Designing a minibinder against a MarR family regulator

How can a small protein cover a surface where aromatic and aliphatic side chains lie among charged ones, mostly arginines? That is the problem posed by this helical site on the target, a MarR family DNA-binding transcriptional regulator from Pseudomonadota.

Target sequence: MKAKRYHLPYLEDVRNRRHVCFSEQLRSANRSITKLYNEYLGGTDIGIAQFSLLIRLYYFGEVKMSRLARALETERTTVARNVQLLERSGHLEVVAGEDARHRLVRLTPKGFASLEKALPHWRRAQDDLLKHLGPAQWDALFKGLRVLAELERLQDGGPGAAAPQASSGRKKKASG

Starting binder, 65 residues in three helices: MRPLTVYEELFYLALLFSDPQANEAEWDREDGLSDEEARAEARRFYDERLAEVRAESEKAEREAR

The two are predicted to dock like this:
Amino acid sequence: MKAKRYHLPYLEDVRNRRHVCFSEQLRSANRSITKLYNEYLGGTDIGIAQFSLLIRLYYFGEVKMSRLARALETERTTVARNVQLLERSGHLEVVAGEDARHRLVRLTPKGFASLEKALPHWRRAQDDLLKHLGPAQWDALFKGLRVLAELERLQDGGPGAAAPQASSGRKKKASG
Amino acid sequence: MRPLTVYEELFYLALLFSDPQANEAEWDREDGLSDEEARAEARRFYDERLAEVRAESEKAEREAR
């Protein structure tokens, strides 16, 4: 007797022990890989989140907080928290720009030294993960993640794109 | 070609983290530049940063002697 009374496809996934929430799986994978990389960086004074921020800051040199957050493609509160911690520890500094309302961020000599010290540990983490996954799975995962990162752009989902008609009188979204 | 210094290694690694094509698209949207103008500005920025990185690398090599 077939019990195909479920009209919601996700119920079939749960019954077959499939993960039905892609967002939860990504969040779990992110926690696991973050822990892995931080173990490799454990002998240094920065973790993977700080490494990721500082290496982009090295590319930009001196940069507005808003541009750094955009380059990191992450929440402003997360970037602001990491910047604050790194400023307190001396890895970067925040200075006023030409416009007194804009803050600029730049890498200090200590921040560069920390990147230099972390680089071989980061490289080991990358190499070991590649060996563990193998090149084919490594490439497939990067392709999939790139597609997911671009979903907002496919919807032309930039600031204000989804809100216009129903929310007259809304203030413009601040850049940043 | 001689081995890269750590300055150059970090710069090229940072480039891979920063995805210049995504940044160009963001600049086009934010600044109202044409695609050609945005690519030109990104190129000038890249050239300037690379020159600074190379100057830092050369200075560090001289001082390490």

Every structure and binding verdict here comes from computation, not experiment. All mutations are in the binder. Each variant is made from and compared with the reference, the best design so far, which changes only when a variant improves on it.

Problem: In the binder, Ala14 packs against target Ile55 and Tyr59, Asn23 grazes target Phe60, and Phe45 meets target Tyr59 and Phe60. What do p.Ala14Gln, p.Asn23Gly and p.Phe45Tyr do to predicted affinity?

Solution: They lower it sharply, and no reliable complex emerges. Glutamine may crowd a tight spot and glycine may loosen helix 2, but the effects cannot be separated.

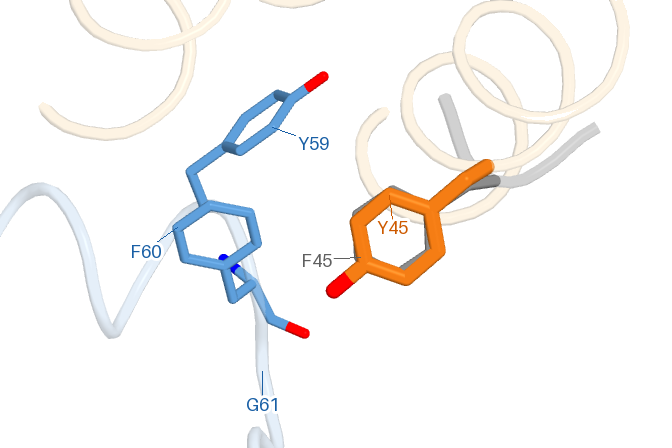
The p.Phe45Tyr mutation laid onto the reference pose, old side chain gray and new orange, with target Tyr59, Phe60 and Gly61 in blue. The close-ups each come from a single predicted structure, whose polar contacts are dashed; the text goes by what most predictions agree on, which may be fewer bonds.

Problem: On helix 1, Val6 touches target Glu116 and Phe11 touches target Tyr59, while Glu30 on helix 2 has no steady partner. Would p.Val6Leu, p.Phe11Leu and p.Glu30Asp change predicted binding?

Solution: Yes, it becomes much weaker, and the binder cannot be placed with confidence. Losing an aromatic ring beside target Tyr59 is one possible cause.

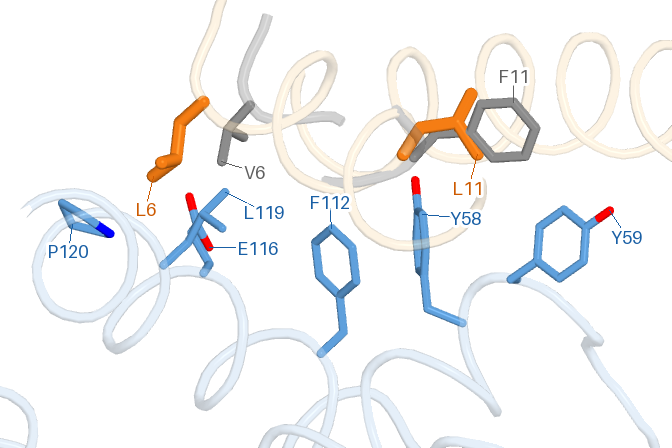
Mutations p.Val6Leu and p.Phe11Leu, with target Tyr58, Tyr59, Phe112 and Glu116.

Problem: Binder Tyr7 rests on target Phe112, Asn23 skims target Phe60, and Trp27 lies against target Arg67. Do p.Tyr7Arg, p.Asn23Gln and p.Trp27Phe leave modelled binding better or worse?

Solution: Better, and all three carry forward. The pose shifts. Arg7 keeps the old contact and adds a backbone hydrogen bond with target Tyr58, Gln23 bonds to the backbone of target Ala71, and Phe27 packs against target Phe60, Arg67 and Arg70. Binder Asp31 gains a salt bridge to target Arg67. Helix 2 may sit more snugly, though no single mutation can be credited.

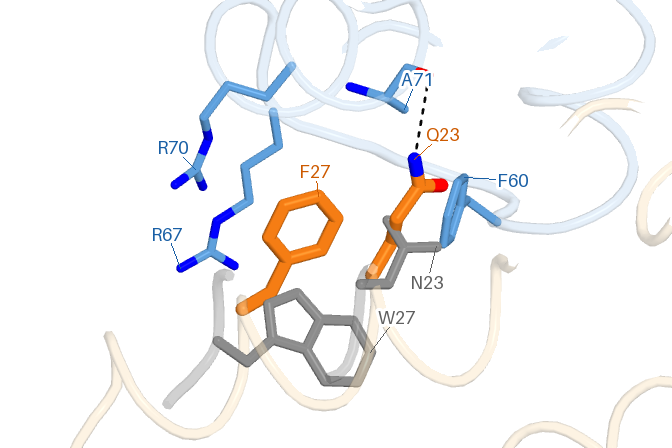
Mutations p.Trp27Phe and p.Asn23Gln, with target Phe60, Arg67, Arg70 and Ala71.

Problem: Leu10 on helix 1 nestles among target Ile55, Tyr58, Phe112, Leu115 and Leu119. What does p.Leu10His do to computed affinity?

Solution: It lowers it greatly, leaving no dependable pose. A polar ring probably suits this hydrophobic pocket poorly.

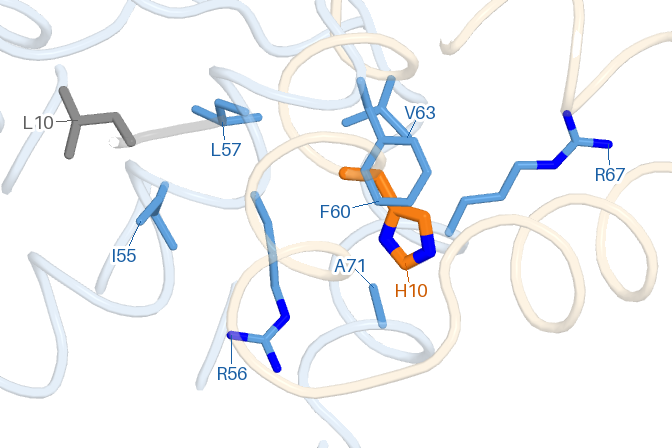
The p.Leu10His mutation laid onto the reference pose, with target Ile55, Arg56 and Phe60.

Problem: Binder Phe11 and Ala14 touch target Tyr59, while Phe17 contacts target Phe51, Ser52, Ile55, Arg56 and Trp122. Would p.Phe11Arg, p.Ala14Ile and p.Phe17His alter expected binding?

Solution: Yes, it is far weaker, with no trustworthy placement. Two nonpolar rings turn charged or polar and a small residue grows, any of which could spoil the fit of helix 1.

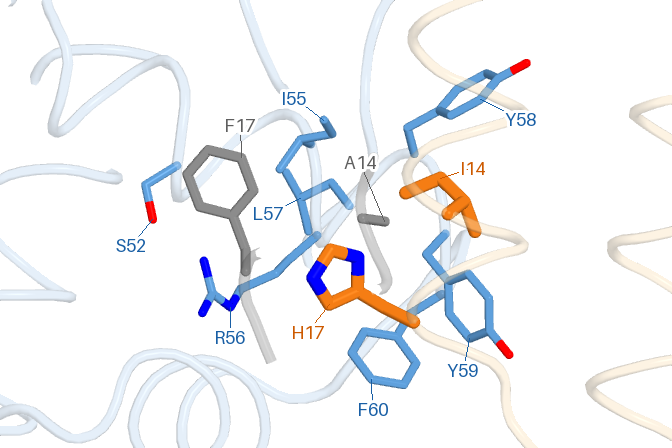
Mutations p.Phe17His and p.Ala14Ile laid onto the reference pose, with target Ser52, Ile55, Arg56 and Tyr59.

Problem: Tyr46 on helix 3 leans on target Tyr59. Is predicted binding better or worse with p.Tyr46Lys?

Solution: Worse. Lysine hardly reaches that ring, binder Pro20 and Gln23 lose contacts, and binder Arg29 approaches the like-charged target Arg70. The cost may come partly from unsettling helix 2 in this particular design.

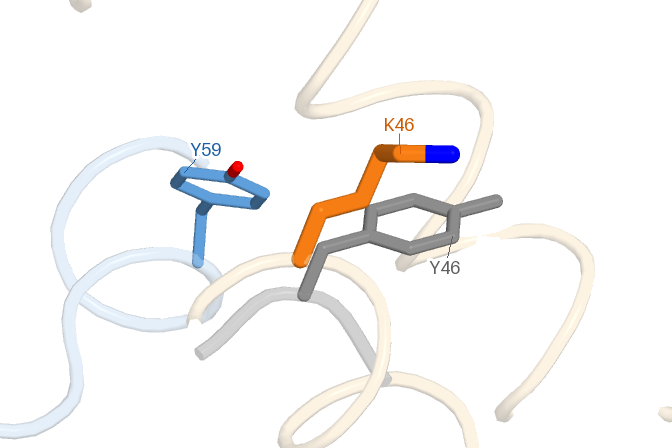
The p.Tyr46Lys mutation, with target Tyr59.

Problem: Binder Leu10 fills the pocket by target Phe112, Ala14 meets target Tyr59, and Val53 meets target Tyr58. What do p.Leu10Ile, p.Ala14Trp and p.Val53Tyr do to modelled affinity?

Solution: They cut it steeply, and no convincing complex forms. Two bulky rings and a differently branched side chain plausibly disrupt close packing.

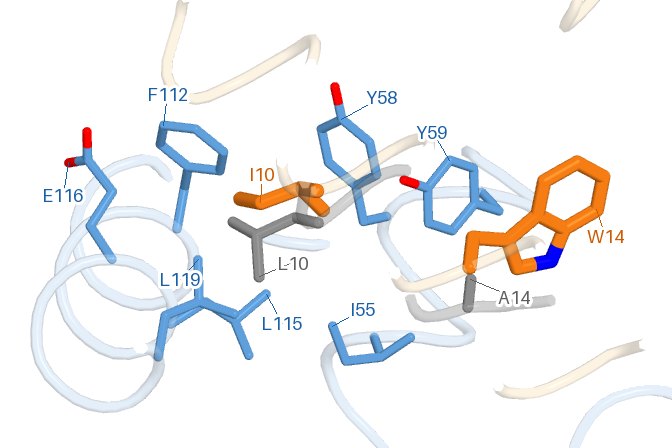
Mutations p.Leu10Ile and p.Ala14Trp, with target Ile55, Tyr58, Tyr59 and Phe112.

Problem: Binder Arg7 contacts target Tyr58 and Phe112. On helix 2, Pro20 covers target Tyr59 and Phe60, and Glu24 brushes the latter. Would p.Arg7Tyr, p.Pro20Thr and p.Glu24Lys change computed binding?

Solution: Yes, it is stronger, and this variant becomes the reference. All three positions keep their partners, while binder Tyr46 slips off target Tyr59, so the contacts do not explain the gain. Arginine is evidently dispensable at position 7.

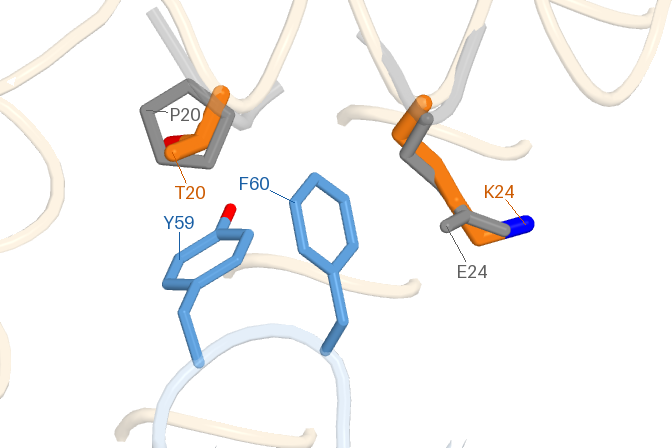
Mutations p.Pro20Thr and p.Glu24Lys, with target Tyr59 and Phe60.

Problem: Val53 on helix 3 sits against target Tyr58. Does p.Val53Trp leave predicted binding better or worse?

Solution: Much worse. Tryptophan touches the same residue, so the contacts offer no clear reason, but it may be too large for the space.

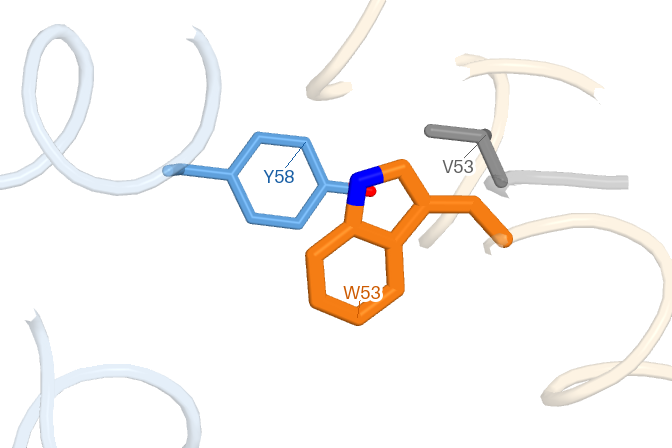
The p.Val53Trp mutation, with target Tyr58.

Problem: Phe17, at the end of helix 1, packs among target Phe51, Ser52, Ile55, Arg56 and Trp122. What does p.Phe17Glu do to expected affinity?

Solution: It lowers it. Glutamate forms a salt bridge with target Arg56 but abandons the other partners. An ion pair apparently cannot repay the loss of broad aromatic packing.

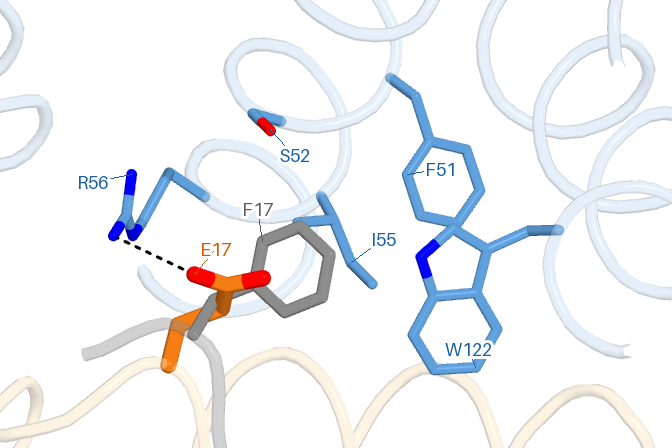
The p.Phe17Glu mutation, with target Phe51, Ser52, Ile55, Arg56 and Trp122.

Problem: Binder Phe11 presses on target Tyr59, which Gln21 only grazes, and Phe27 meets target Phe60, Arg67 and Arg70. Would p.Phe11Val, p.Gln21Phe and p.Phe27Ile affect modelled binding?

Solution: Yes, it weakens greatly, and the pose becomes uncertain. Smaller branched side chains may fail to replace the flat rings, although the new phenylalanine could also interfere.

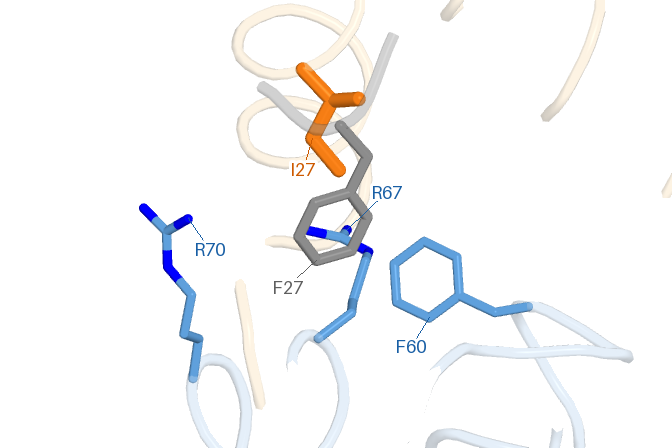
The p.Phe27Ile mutation, with target Phe60, Arg67 and Arg70.

Problem: Thr20, early in helix 2, lies on target Tyr59 and Phe60. Is computed binding better or worse with p.Thr20Phe?

Solution: Far worse. The ring keeps both partners and also reaches target Arg56, but binder Glu26 and Phe27 lose hold of target Arg70, and binder Phe17 loses a backbone hydrogen bond. The added bulk may lever helix 2 out of place.

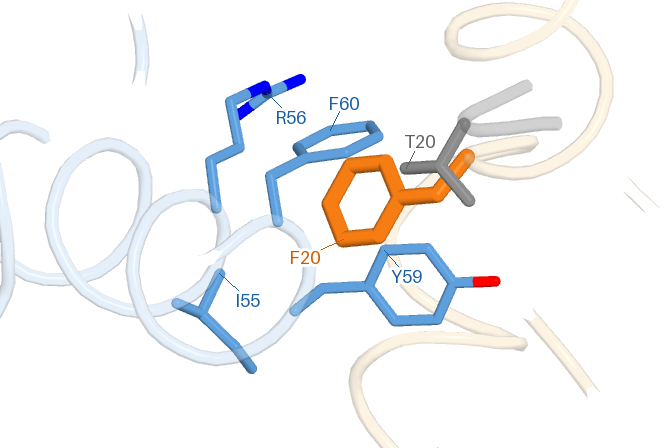
The p.Thr20Phe mutation, with target Ile55, Arg56, Tyr59 and Phe60.

Problem: Leu15 on helix 1 touches target Tyr59. What does p.Leu15Gln do to predicted affinity?

Solution: It raises it, and the mutation is kept. Glutamine still packs against target Tyr59, and binder Tyr46 regains contact with that ring. Perhaps its methylenes preserve the packing while its amide tolerates water better than leucine does.

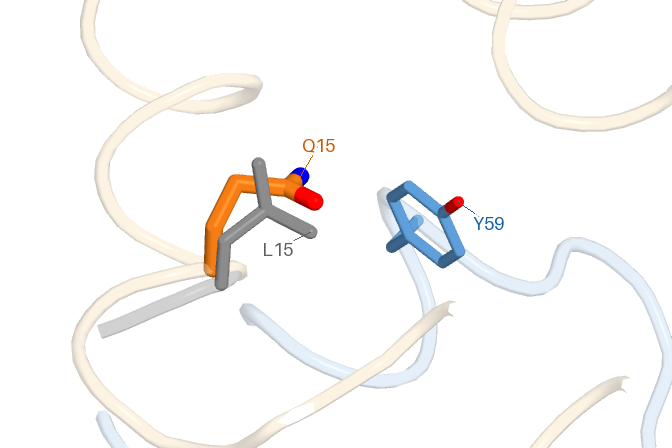
The p.Leu15Gln mutation, with target Tyr59.

Problem: Leu16 on helix 1 has no steady target partner, and binder Tyr46 rests on target Tyr59. Would p.Leu16Ser with p.Tyr46Lys change expected binding?

Solution: Yes, it is stronger, and both join the reference. Ser16 makes no lasting contact, Lys46 only skims target Tyr59, and binder Phe17 loses its backbone hydrogen bond with target Arg56, so the contacts leave the gain unexplained. Since p.Tyr46Lys alone hurts an earlier reference, the difference may lie in Ser16 or the intervening mutations.

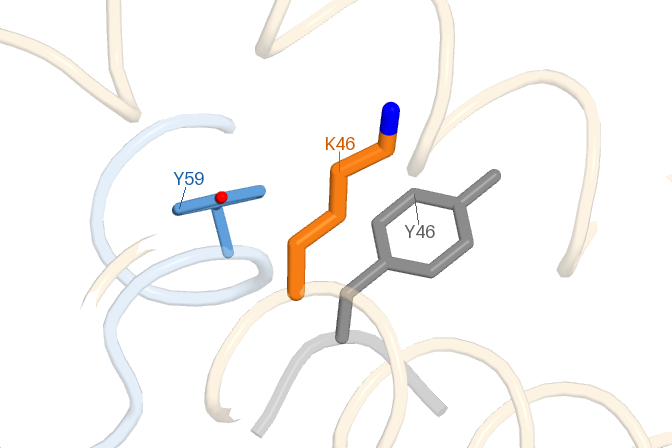
The p.Tyr46Lys mutation beside target Tyr59.

Problem: On helix 1, Val6 meets target Glu116, Phe11 meets target Tyr59, and Leu13 meets target Ile55 and Trp122. Do p.Val6Leu, p.Phe11Tyr and p.Leu13Phe leave modelled binding better or worse?

Solution: Much worse. Those contacts persist, and Phe13 adds target Phe51 and Leu119. However, binder Glu9 leaves target Leu119, and binder Glu56 loses its hydrogen bond to target Tyr58. Together, the larger side chains may overfill this face.

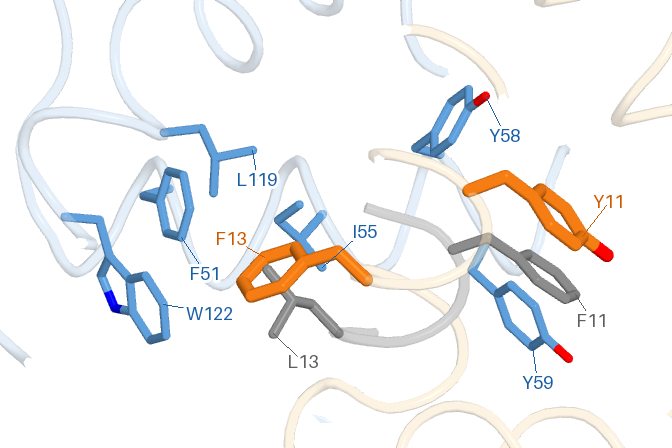
Mutations p.Leu13Phe and p.Phe11Tyr, with target Phe51, Ile55, Tyr59, Leu119 and Trp122.

Problem: Arg39 on helix 3 makes no consistent contact with the target. What does p.Arg39Tyr do to computed affinity?

Solution: It leaves it essentially unchanged, probably because tyrosine finds no steady partner either. The reference keeps arginine.

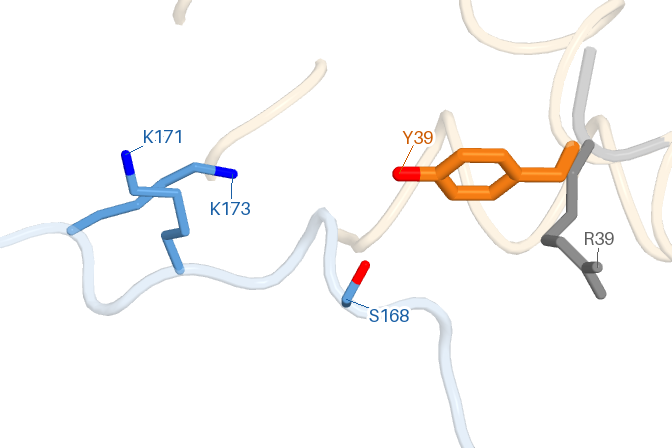
The p.Arg39Tyr mutation, with target Ser168, Lys171 and Lys173.

Problem: Binder Val6 touches target Glu116, while Gln23 packs against target Ala71 and bonds to its backbone. Would p.Val6Lys and p.Gln23Glu alter predicted binding?

Solution: Yes, it is far weaker, despite salt bridges from Lys6 to target Glu116 and from Glu23 to target Arg56. The bond to target Ala71 disappears, and binder Phe17, Thr20 and Phe27 each lose some packing. Glutamate cannot donate a hydrogen bond as glutamine does, and the new ion pairs may pull the interface out of register.

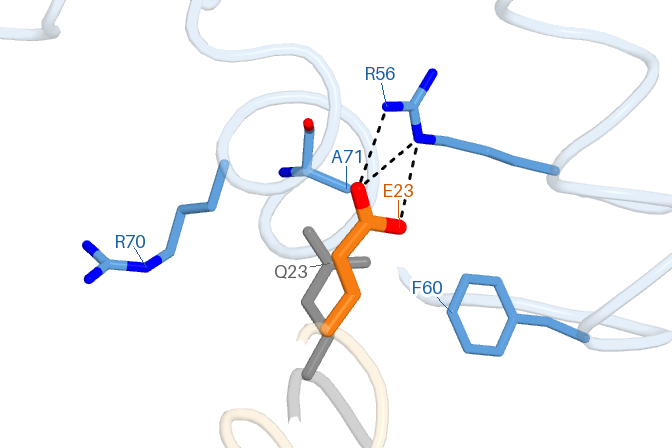
The p.Gln23Glu mutation, with target Arg56, Phe60, Arg70 and Ala71.

Problem: Lys24 on helix 2 just brushes target Phe60. Is expected binding better or worse with p.Lys24Phe?

Solution: Far worse. Phenylalanine finds no stable partner. Although binder Tyr7 and Phe17 regain backbone hydrogen bonds, Glu9 and Leu10 lose some packing and Ser18 loses its bond to target Arg56. The harm is probably indirect, through how the binder sits.

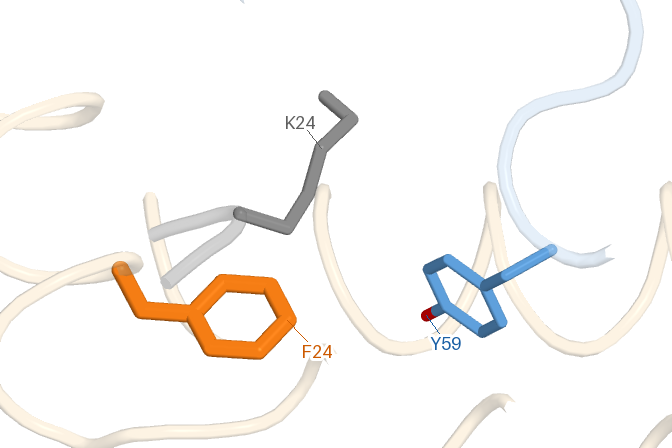
The p.Lys24Phe mutation, with the reference binder laid onto the new pose beside target Tyr59.

The best design carries p.Leu15Gln, p.Leu16Ser, p.Pro20Thr, p.Asn23Gln, p.Glu24Lys, p.Trp27Phe and p.Tyr46Lys. Its interface is modelled with confidence, and its predicted binding is far better than that of the starting binder.

Final sequence: MRPLTVYEELFYLAQSFSDTQAQKAEFDREDGLSDEEARAEARRFKDERLAEVRAESEKAEREAR

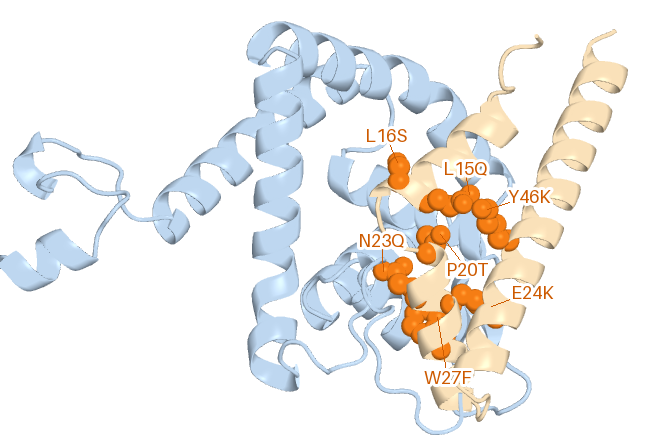
The whole final complex, target pale blue and binder pale orange, with side chains that differ from the start as orange spheres.

The predictions favor a closely fitted nonpolar face on binder helix 1: Leu10 in the pocket around target Phe112, Leu13 and Phe17 against target Ile55 and Trp122, and Phe11 and a small Ala14 against target Tyr59, with polar Gln15 alongside. Among the nonpolar positions, the evidence is cleanest for 10 and 17, since the others change only in combination.

On helix 2, they favor a compact residue at 20, a hydrogen bond donor at 23 for the backbone of target Ala71, phenylalanine at 27, and acidic residues at 26, 30 and 31 facing target Arg67 and Arg70. On helix 3, Phe45, Arg49 and a modest Val53 hold the target's aromatic stretch from Tyr58 to Phe60. The predictions argue against polar replacements at binder positions 10 and 17, large rings at 20, 24 and 53, and salt bridges gained at the expense of packing.